The site on ferrous iron transport protein A, from Gammaproteobacteria, posed a mixed chemical problem: its strands and loops presented hydrophobic side chains and exposed backbone beside lysine and arginine. The binder was an antibody Fv, numbered sequentially along each chain. All structures and binding outcomes were predicted by a model, and none was measured experimentally.

Target: MLTLWDAPKGASVTITGLKQGLHQLVLNRLSEMGLDQGQTVLCLRRSPFNGPVVVAIADCVYSLEQQIASHIFIQPLS

Starting design: VH: EVQLVESGGGLVQPGGSLRLSCAASGFTFEEYSFHWVRQAPGKGLEWVASIIDDSIFKYYADSVKGRFTISADTSKNTAYLQMNSLRAEDTAVYYCARSPDEEDHLALLYWGQGTLVTVSS VL: DIQMTQSPSSLSASVGDRVTITCRASQSIIYLLAWYQQKPGKAPKLLIYSGTFLASGVPSRFSGSRSGTDFTLTISSLQPEDFATYYCQQLDLSGRWTFGQGTKVEIK

Predicted structure:
Amino acid sequence: MLTLWDAPKGASVTITGLKQGLHQLVLNRLSEMGLDQGQTVLCLRRSPFNGPVVVAIADCVYSLEQQIASHIFIQPLS
Amino acid sequence: EVQLVESGGGLVQPGGSLRLSCAASGFTFEEYSFHWVRQAPGKGLEWVASIIDDSIFKYYADSVKGRFTISADTSKNTAYLQMNSLRAEDTAVYYCARSPDEEDHLALLYWGQGTLVTVSS
Amino acid sequence: DIQMTQSPSSLSASVGDRVTITCRASQSIIYLLAWYQQKPGKAPKLLIYSGTFLASGVPSRFSGSRSGTDFTLTISSLQPEDFATYYCQQLDLSGRWTFGQGTKVEIK
Repeated sequence: MLTLWDAPKGASVTITGLKQGLHQLVLNRLSEMGLDQGQTVLCLRRSPFNGPVVVAIADCVYSLEQQIASHIFIQPLS
Repeated sequence: EVQLVESGGGLVQPGGSLRLSCAASGFTFEEYSFHWVRQAPGKGLEWVASIIDDSIFKYYADSVKGRFTISADTSKNTAYLQMNSLRAEDTAVYYCARSPDEEDHLALLYWGQGTLVTVSS
Repeated sequence: DIQMTQSPSSLSASVGDRVTITCRASQSIIYLLAWYQQKPGKAPKLLIYSGTFLASGVPSRFSGSRSGTDFTLTISSLQPEDFATYYCQQLDLSGRWTFGQGTKVEIK
């Protein structure tokens, strides 16, 4: 299962779900960002040394830490 | 130092097939993507397909989806464009291009010289 | 259906003129716009990335600016080597790379 943490720079992906184990406060933040099943996300860059992945969601840009991005399932947008 | 060289162009009949290659040379490519952009004679640029590494992240223009397949062999630093069911409107110079590897931007910095594909009876 | 509206289609100018080319993005992904220069028989050359940043080795007379979804390429003082065709390009959220139709800058 691919996660948003696995998305390379330049990849456009669709969120397919959330992995079990995220704290409710984190789930609330993801919902506020619009990270729902079916949402399109573009990976803009990856930070070195396991730093955050930077993504575009609609017209906003977010930095997501590994522990968050690794819980967001994706598939390539085709 | 970075160089992109396209090959495999030529004359082909409608309904035929061709396979284009884009050989990359230079520094090691950590975030390695290939893009195909074509230009019909006297016309503008048209994006065709992209692949990120040798991966499942592949993207196609609607005009070629289902007929063209992009692939890559990272061990050979080479990308391919398999073109099937060719039509006259596919006649163009086909450029290979690459976005910068470690910058905060996504733009096509490196380009090859192009290879001509002519589809006519 | 994503389109880039680029204007004008062509223009005539003299050496030393200020030249302005406009591209309207069809979506609000404004930081992923680039500008390219192409001379006959040559591959395109990147000028501006992310709307406003000058690519390495590009003369400072080239600049990019943005107002909403309108992007402008400006050549502050046109030089003989600047007579070429210019394209804007957008990368959208769906991973599609879309070019404007081009602007041909010709000597007057």

## Candidate 1

The predicted binding call for heavy-chain L106Q was a loss. This CDR-H3 leucine had rested against target K9 and L44, whereas glutamine only grazed target G10, C43 and L44. The polar amide probably suited this nonpolar contact less well.

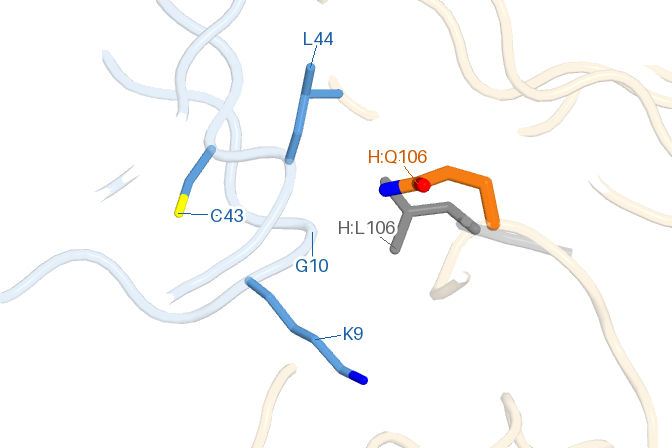
Heavy-chain L106Q, with the old side chain gray, the new one orange, and target K9, G10, C43 and L44 blue. In every panel, a dashed line is a polar contact in that particular model; the text follows the consensus of the predictions, so the two can differ.

## Candidate 2

Given heavy-chain F57V + light-chain G95M, the model expected greatly diminished binding. F57 in CDR-H2 had covered target P8, A11, V13 and P76, while G95 in CDR-L3 had brushed target S12. The variant could not be placed reliably. Either the lost ring or the added methionine bulk could have been responsible.

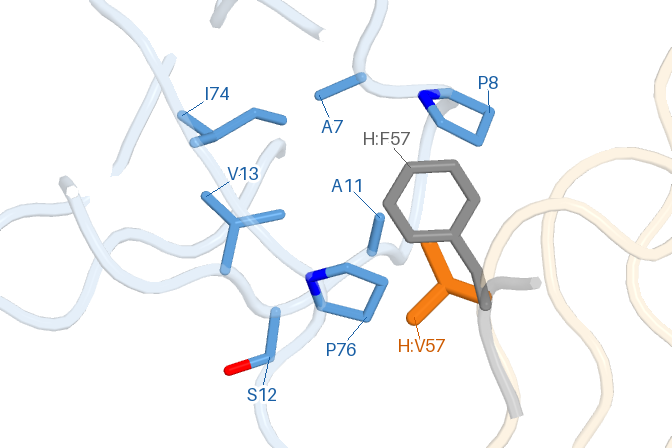
Heavy-chain F57V, laid onto the earlier pose, near target P8, A11, V13 and P76.

## Candidate 3

With light-chain Y31D introduced, binding was predicted to improve. The CDR-L1 tyrosine had leaned on target L44 and V61, but aspartate made no persistent contact, so the contacts did not explain the gain. Attraction to the site's basic residues was one possibility. This became the working design.

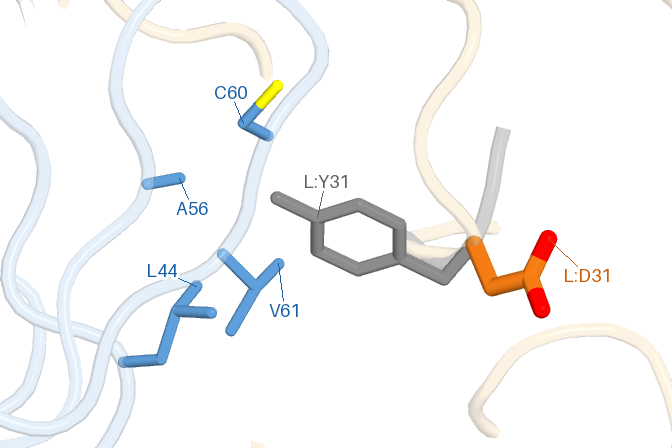
Light-chain Y31D near target L44, A56 and V61.

## Candidate 4

Our calculations indicated that heavy-chain E103Y + L106V with light-chain I30L + G95R strongly disfavored complex formation. The E103 backbone had hydrogen-bonded to target K9, L106 had touched target K9, G10 and L44, and I30 had met target D59. No dependable pose emerged. A shorter residue at 106 or an arginine beside target S12 might have spoiled the fit.

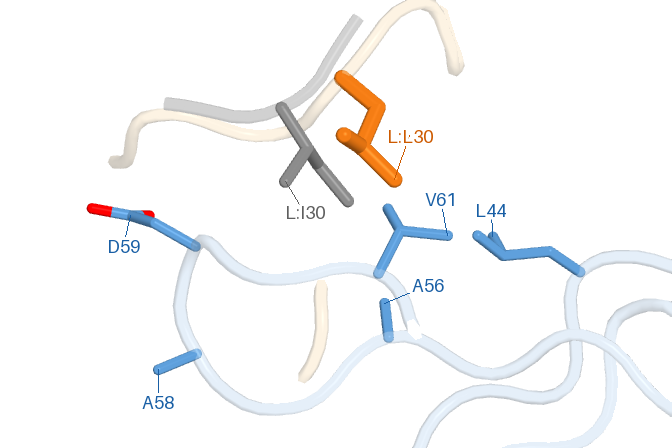
Light-chain I30L near target A56, D59 and V61.

## Candidate 5

Heavy-chain I52R + D104E + L106R with light-chain L32F seemed, in the model, to diminish affinity sharply. I52 had lain against target P8 and G10, D104 against target R45, and both leucines against target L44. The new arrangement was uncertain, but arginines near target K9 plausibly brought repulsion to formerly hydrophobic contacts.

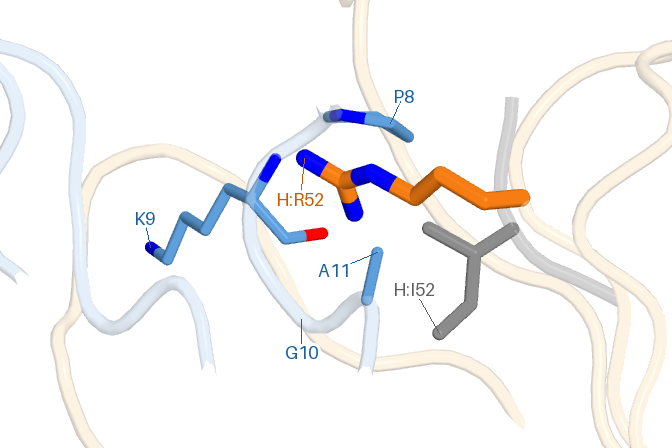
Heavy-chain I52R near target P8, K9, G10 and A11.

## Candidate 6

The computed call for heavy-chain F57Q + E103P with light-chain L91I + L93F was a large loss. The mutations removed the ring over target P8 and P76, constrained a backbone that had bonded to target K9, and reshaped the CDR-L3 leucines against target L42. Without a trustworthy pose, their effects could not be separated.

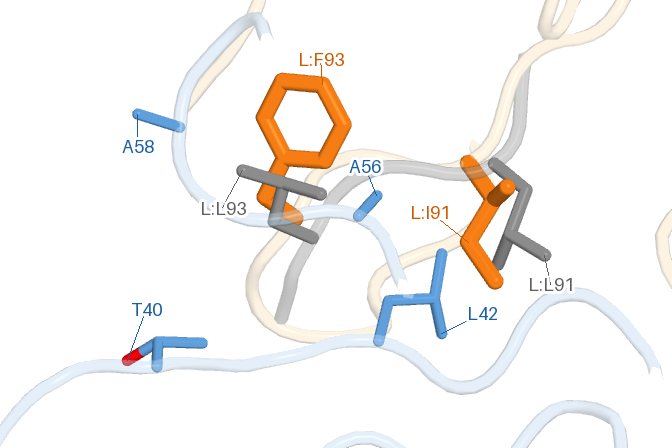
Light-chain L93F + L91I, laid onto the earlier pose, near target T40, L42, A56 and A58.

## Candidate 7

Given heavy-chain I52W + Y59S + E103D with light-chain I29K, the model expected much weaker binding. Y59 had hydrogen-bonded to the target S12 backbone and touched target L77, while I29 had no lasting contact. The binder's position was unresolved. Serine may have been too short to replace Y59, or tryptophan too large beside target P8 and G10.

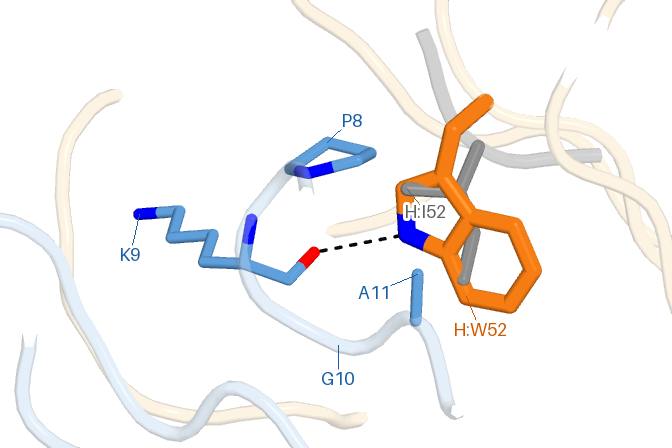
Heavy-chain I52W near target P8, K9, G10 and A11.

## Candidate 8

With heavy-chain D101Q + light-chain S94Q introduced, binding was predicted to strengthen. D101 in CDR-H3 had only skimmed target K9, whereas Q101 lay against it and formed hydrogen bonds involving the backbones of both residues. Q94 in CDR-L3 turned a marginal contact with target L77 into packing, although light-chain I30 left target D59. The longer side chains probably reached the surface better, but neither was tested alone. Both entered the working design.

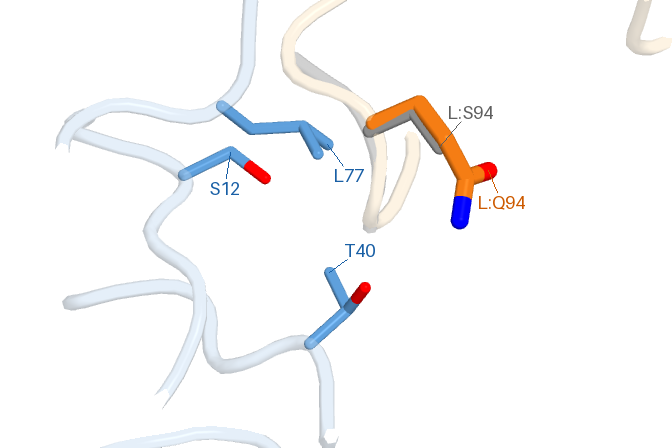
Light-chain S94Q near target S12, T40 and L77.

## Candidate 9

Our calculations indicated that light-chain D31Y + L93I disfavored complex formation. In the working design, D31 had by now formed a salt bridge with target R45, and tyrosine offered no stable contact in its place. I93 kept the backbone hydrogen bond to target S12 but shifted from target L42, A56 and A58 to I57 and A58. The lost charge pair was a plausible cause.

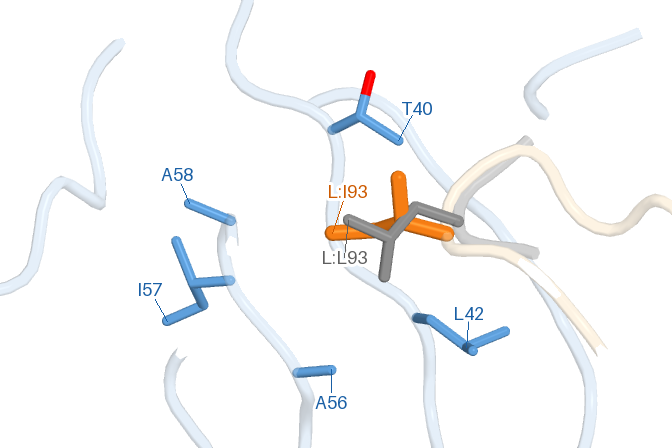
Light-chain L93I near target L42, A56, I57 and A58.

## Candidate 10

Heavy-chain I52R + D104S with light-chain I29Q + L91A seemed to reduce predicted affinity greatly. The set removed the D104 salt bridge with target R45, shortened the side chain against target L42, and made the residues facing target P8 and D59 polar. Any of these could have mattered, and the model settled on no reliable complex.

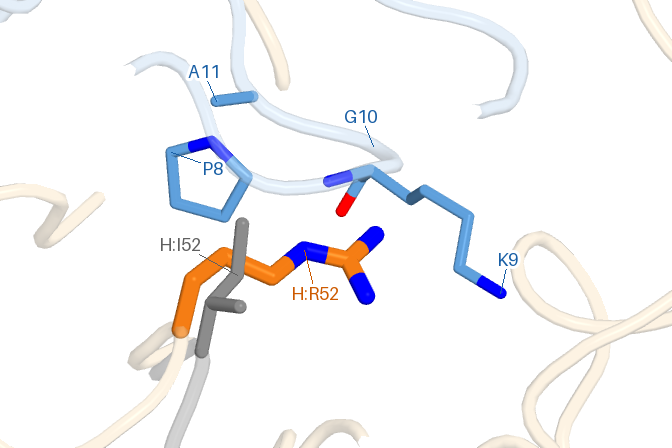
Heavy-chain I52R near target P8, K9, G10 and A11.

## Candidate 11

The predicted call for light-chain L93I alone was essentially no change. The backbone bond to target S12 persisted, the side chain traded target A56 and A58 for T40 while keeping L42, and light-chain I30 regained target D59. Either aliphatic isomer appeared acceptable, which pointed to D31Y as the liability in candidate 9. The working design kept leucine.

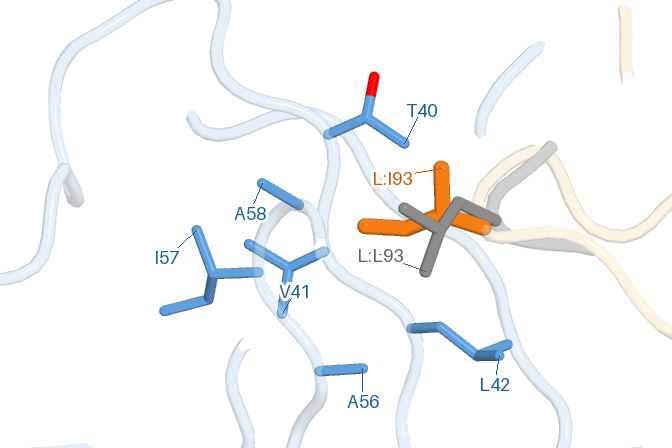
Light-chain L93I near target T40, L42, A56 and A58.

## Candidate 12

Given heavy-chain I52R + F57Y + D104N + L106I, the model expected far poorer binding and gave no credible pose. Charge and a hydroxyl were added over the nonpolar patch around target P8, the charge paired with target R45 was removed, and the side chain against target L44 was reshaped. I52R had recurred in large losses, but always with other mutations.

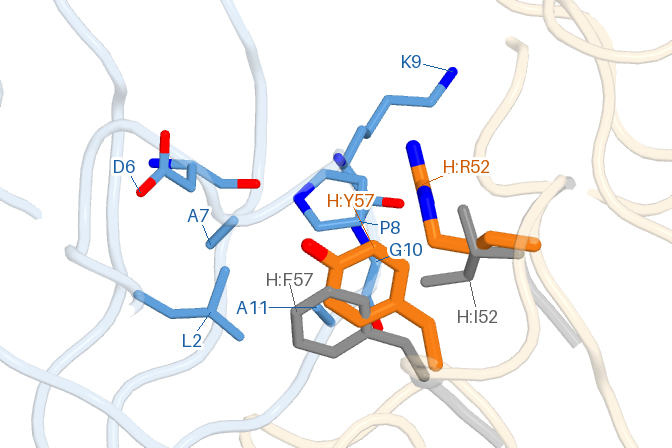
Heavy-chain F57Y + I52R, laid onto the earlier pose, near target P8, K9, G10 and A11.

## Candidate 13

With heavy-chain Q101V + light-chain L32F introduced, binding was predicted to weaken substantially. V101 retained its backbone bond to target K9 but lost glutamine's other interactions there. F32 still touched target L44, yet both it and light-chain L93 lost target L42. The cost may have come from either region or both.

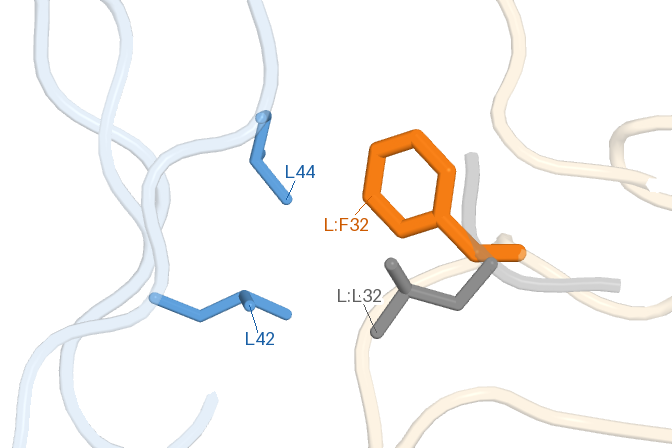
Light-chain L32F near target L42 and L44.

## Candidate 14

Our calculations indicated that heavy-chain Y59W disfavored complex formation. Tryptophan preserved this CDR-H2 position's contact with target A11 and S12, but its hydrogen bond went to the backbone of target L77 instead of S12. The tyrosine hydroxyl was apparently the better-placed partner.

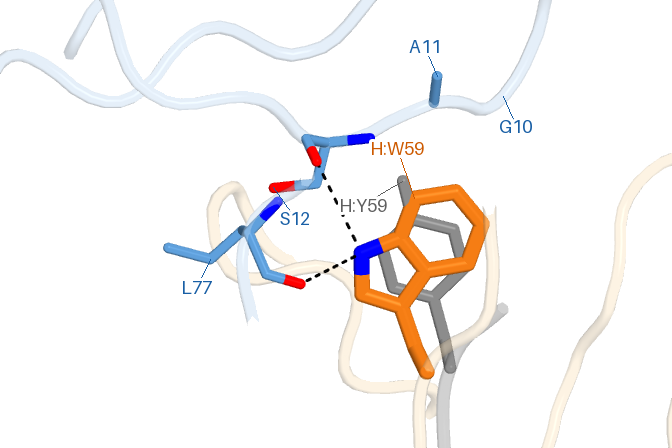
Heavy-chain Y59W near target A11, S12 and L77.

## Candidate 15

Heavy-chain L106Q, applied to the current working design, again seemed to diminish predicted affinity. Leucine had contacted target K9, G10 and L44. Glutamine kept K9 and hydrogen-bonded to the L44 backbone, but that bond apparently did not compensate for the lost hydrophobic packing.

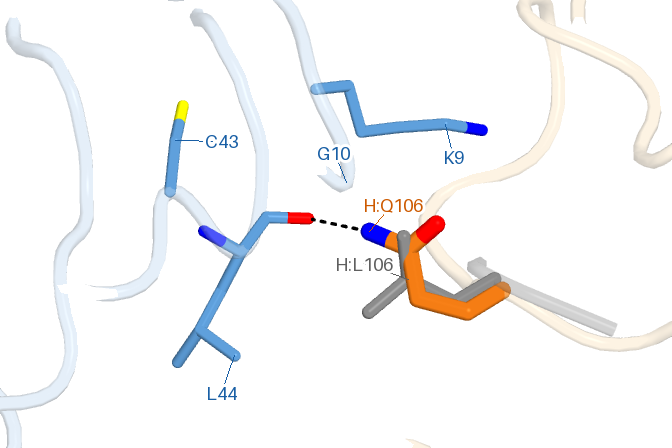
Heavy-chain L106Q near target K9, G10, C43 and L44.

## Candidate 16

The computed call for heavy-chain D53V + H105V with light-chain L93I + G95A was a gain. Position 53 made no consistent contact before or after, and V105 preserved histidine's backbone bond to target K9. I93 kept its bond to target S12 and lay against target T40, I57 and A58, while A95 lightly touched target G10, S12 and L42. These small shifts did not clearly explain the gain, and L93I alone had been neutral. All four mutations were carried forward.

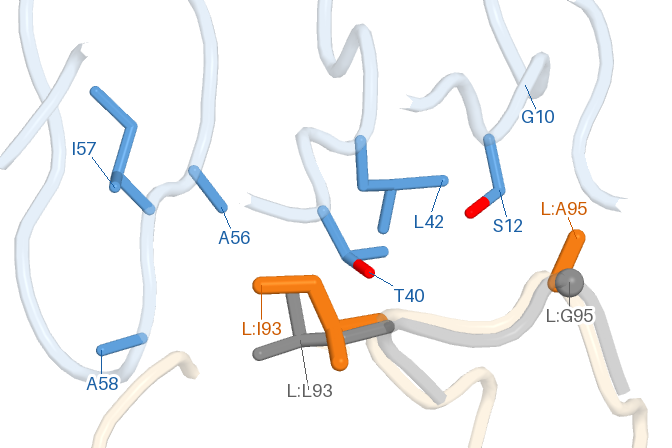
Light-chain L93I + G95A near target G10, S12, T40, L42, I57 and A58.

## Final design and site preferences

Candidate 16 was the best overall, with a confidently modelled interface and far better predicted binding than the start. It carried heavy-chain D53V + D101Q + H105V and light-chain Y31D + L93I + S94Q + G95A.

Final design: VH: EVQLVESGGGLVQPGGSLRLSCAASGFTFEEYSFHWVRQAPGKGLEWVASIIVDSIFKYYADSVKGRFTISADTSKNTAYLQMNSLRAEDTAVYYCARSPQEEDVLALLYWGQGTLVTVSS VL: DIQMTQSPSSLSASVGDRVTITCRASQSIIDLLAWYQQKPGKAPKLLIYSGTFLASGVPSRFSGSRSGTDFTLTISSLQPEDFATYYCQQLDIQARWTFGQGTKVEIK

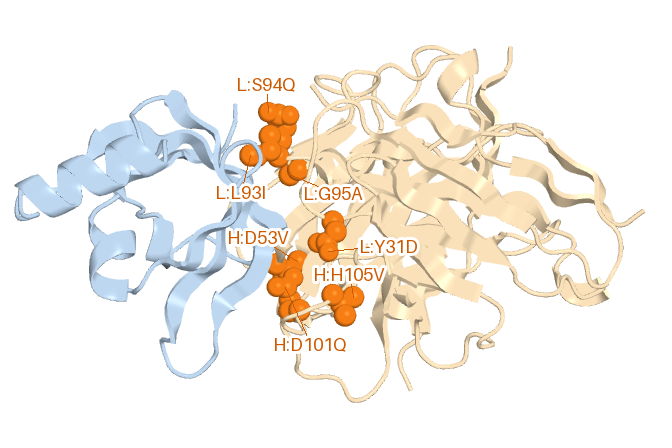
The final complex, with the target pale blue, the binder pale orange, and side chains that differ from the start as orange spheres.

The predictions favored a hydrophobic surface anchored by backbone hydrogen bonds. In the heavy chain, I52 and aromatic F57 covered the patch around target P8, Y59 bonded to target S12, the CDR-H3 backbone held target K9, and L106 met target L44. In the light chain, aliphatic L32, L91 and leucine or isoleucine at 93 covered the strands bearing target L42, L44 and A56 to A58. Glutamines at heavy-chain 101 and light-chain 94 were favored as a pair. Aspartate was preferred to tyrosine at light-chain 31, although its salt bridge with target R45 was not seen in every model, including the last.

The clearest choices to avoid were glutamine at heavy-chain 106 and tryptophan at heavy-chain 59. On the weaker evidence of combined mutations, the predictions also disfavored arginine or tryptophan at heavy-chain 52, phenylalanine at light-chain 32, and replacing several packing residues at once.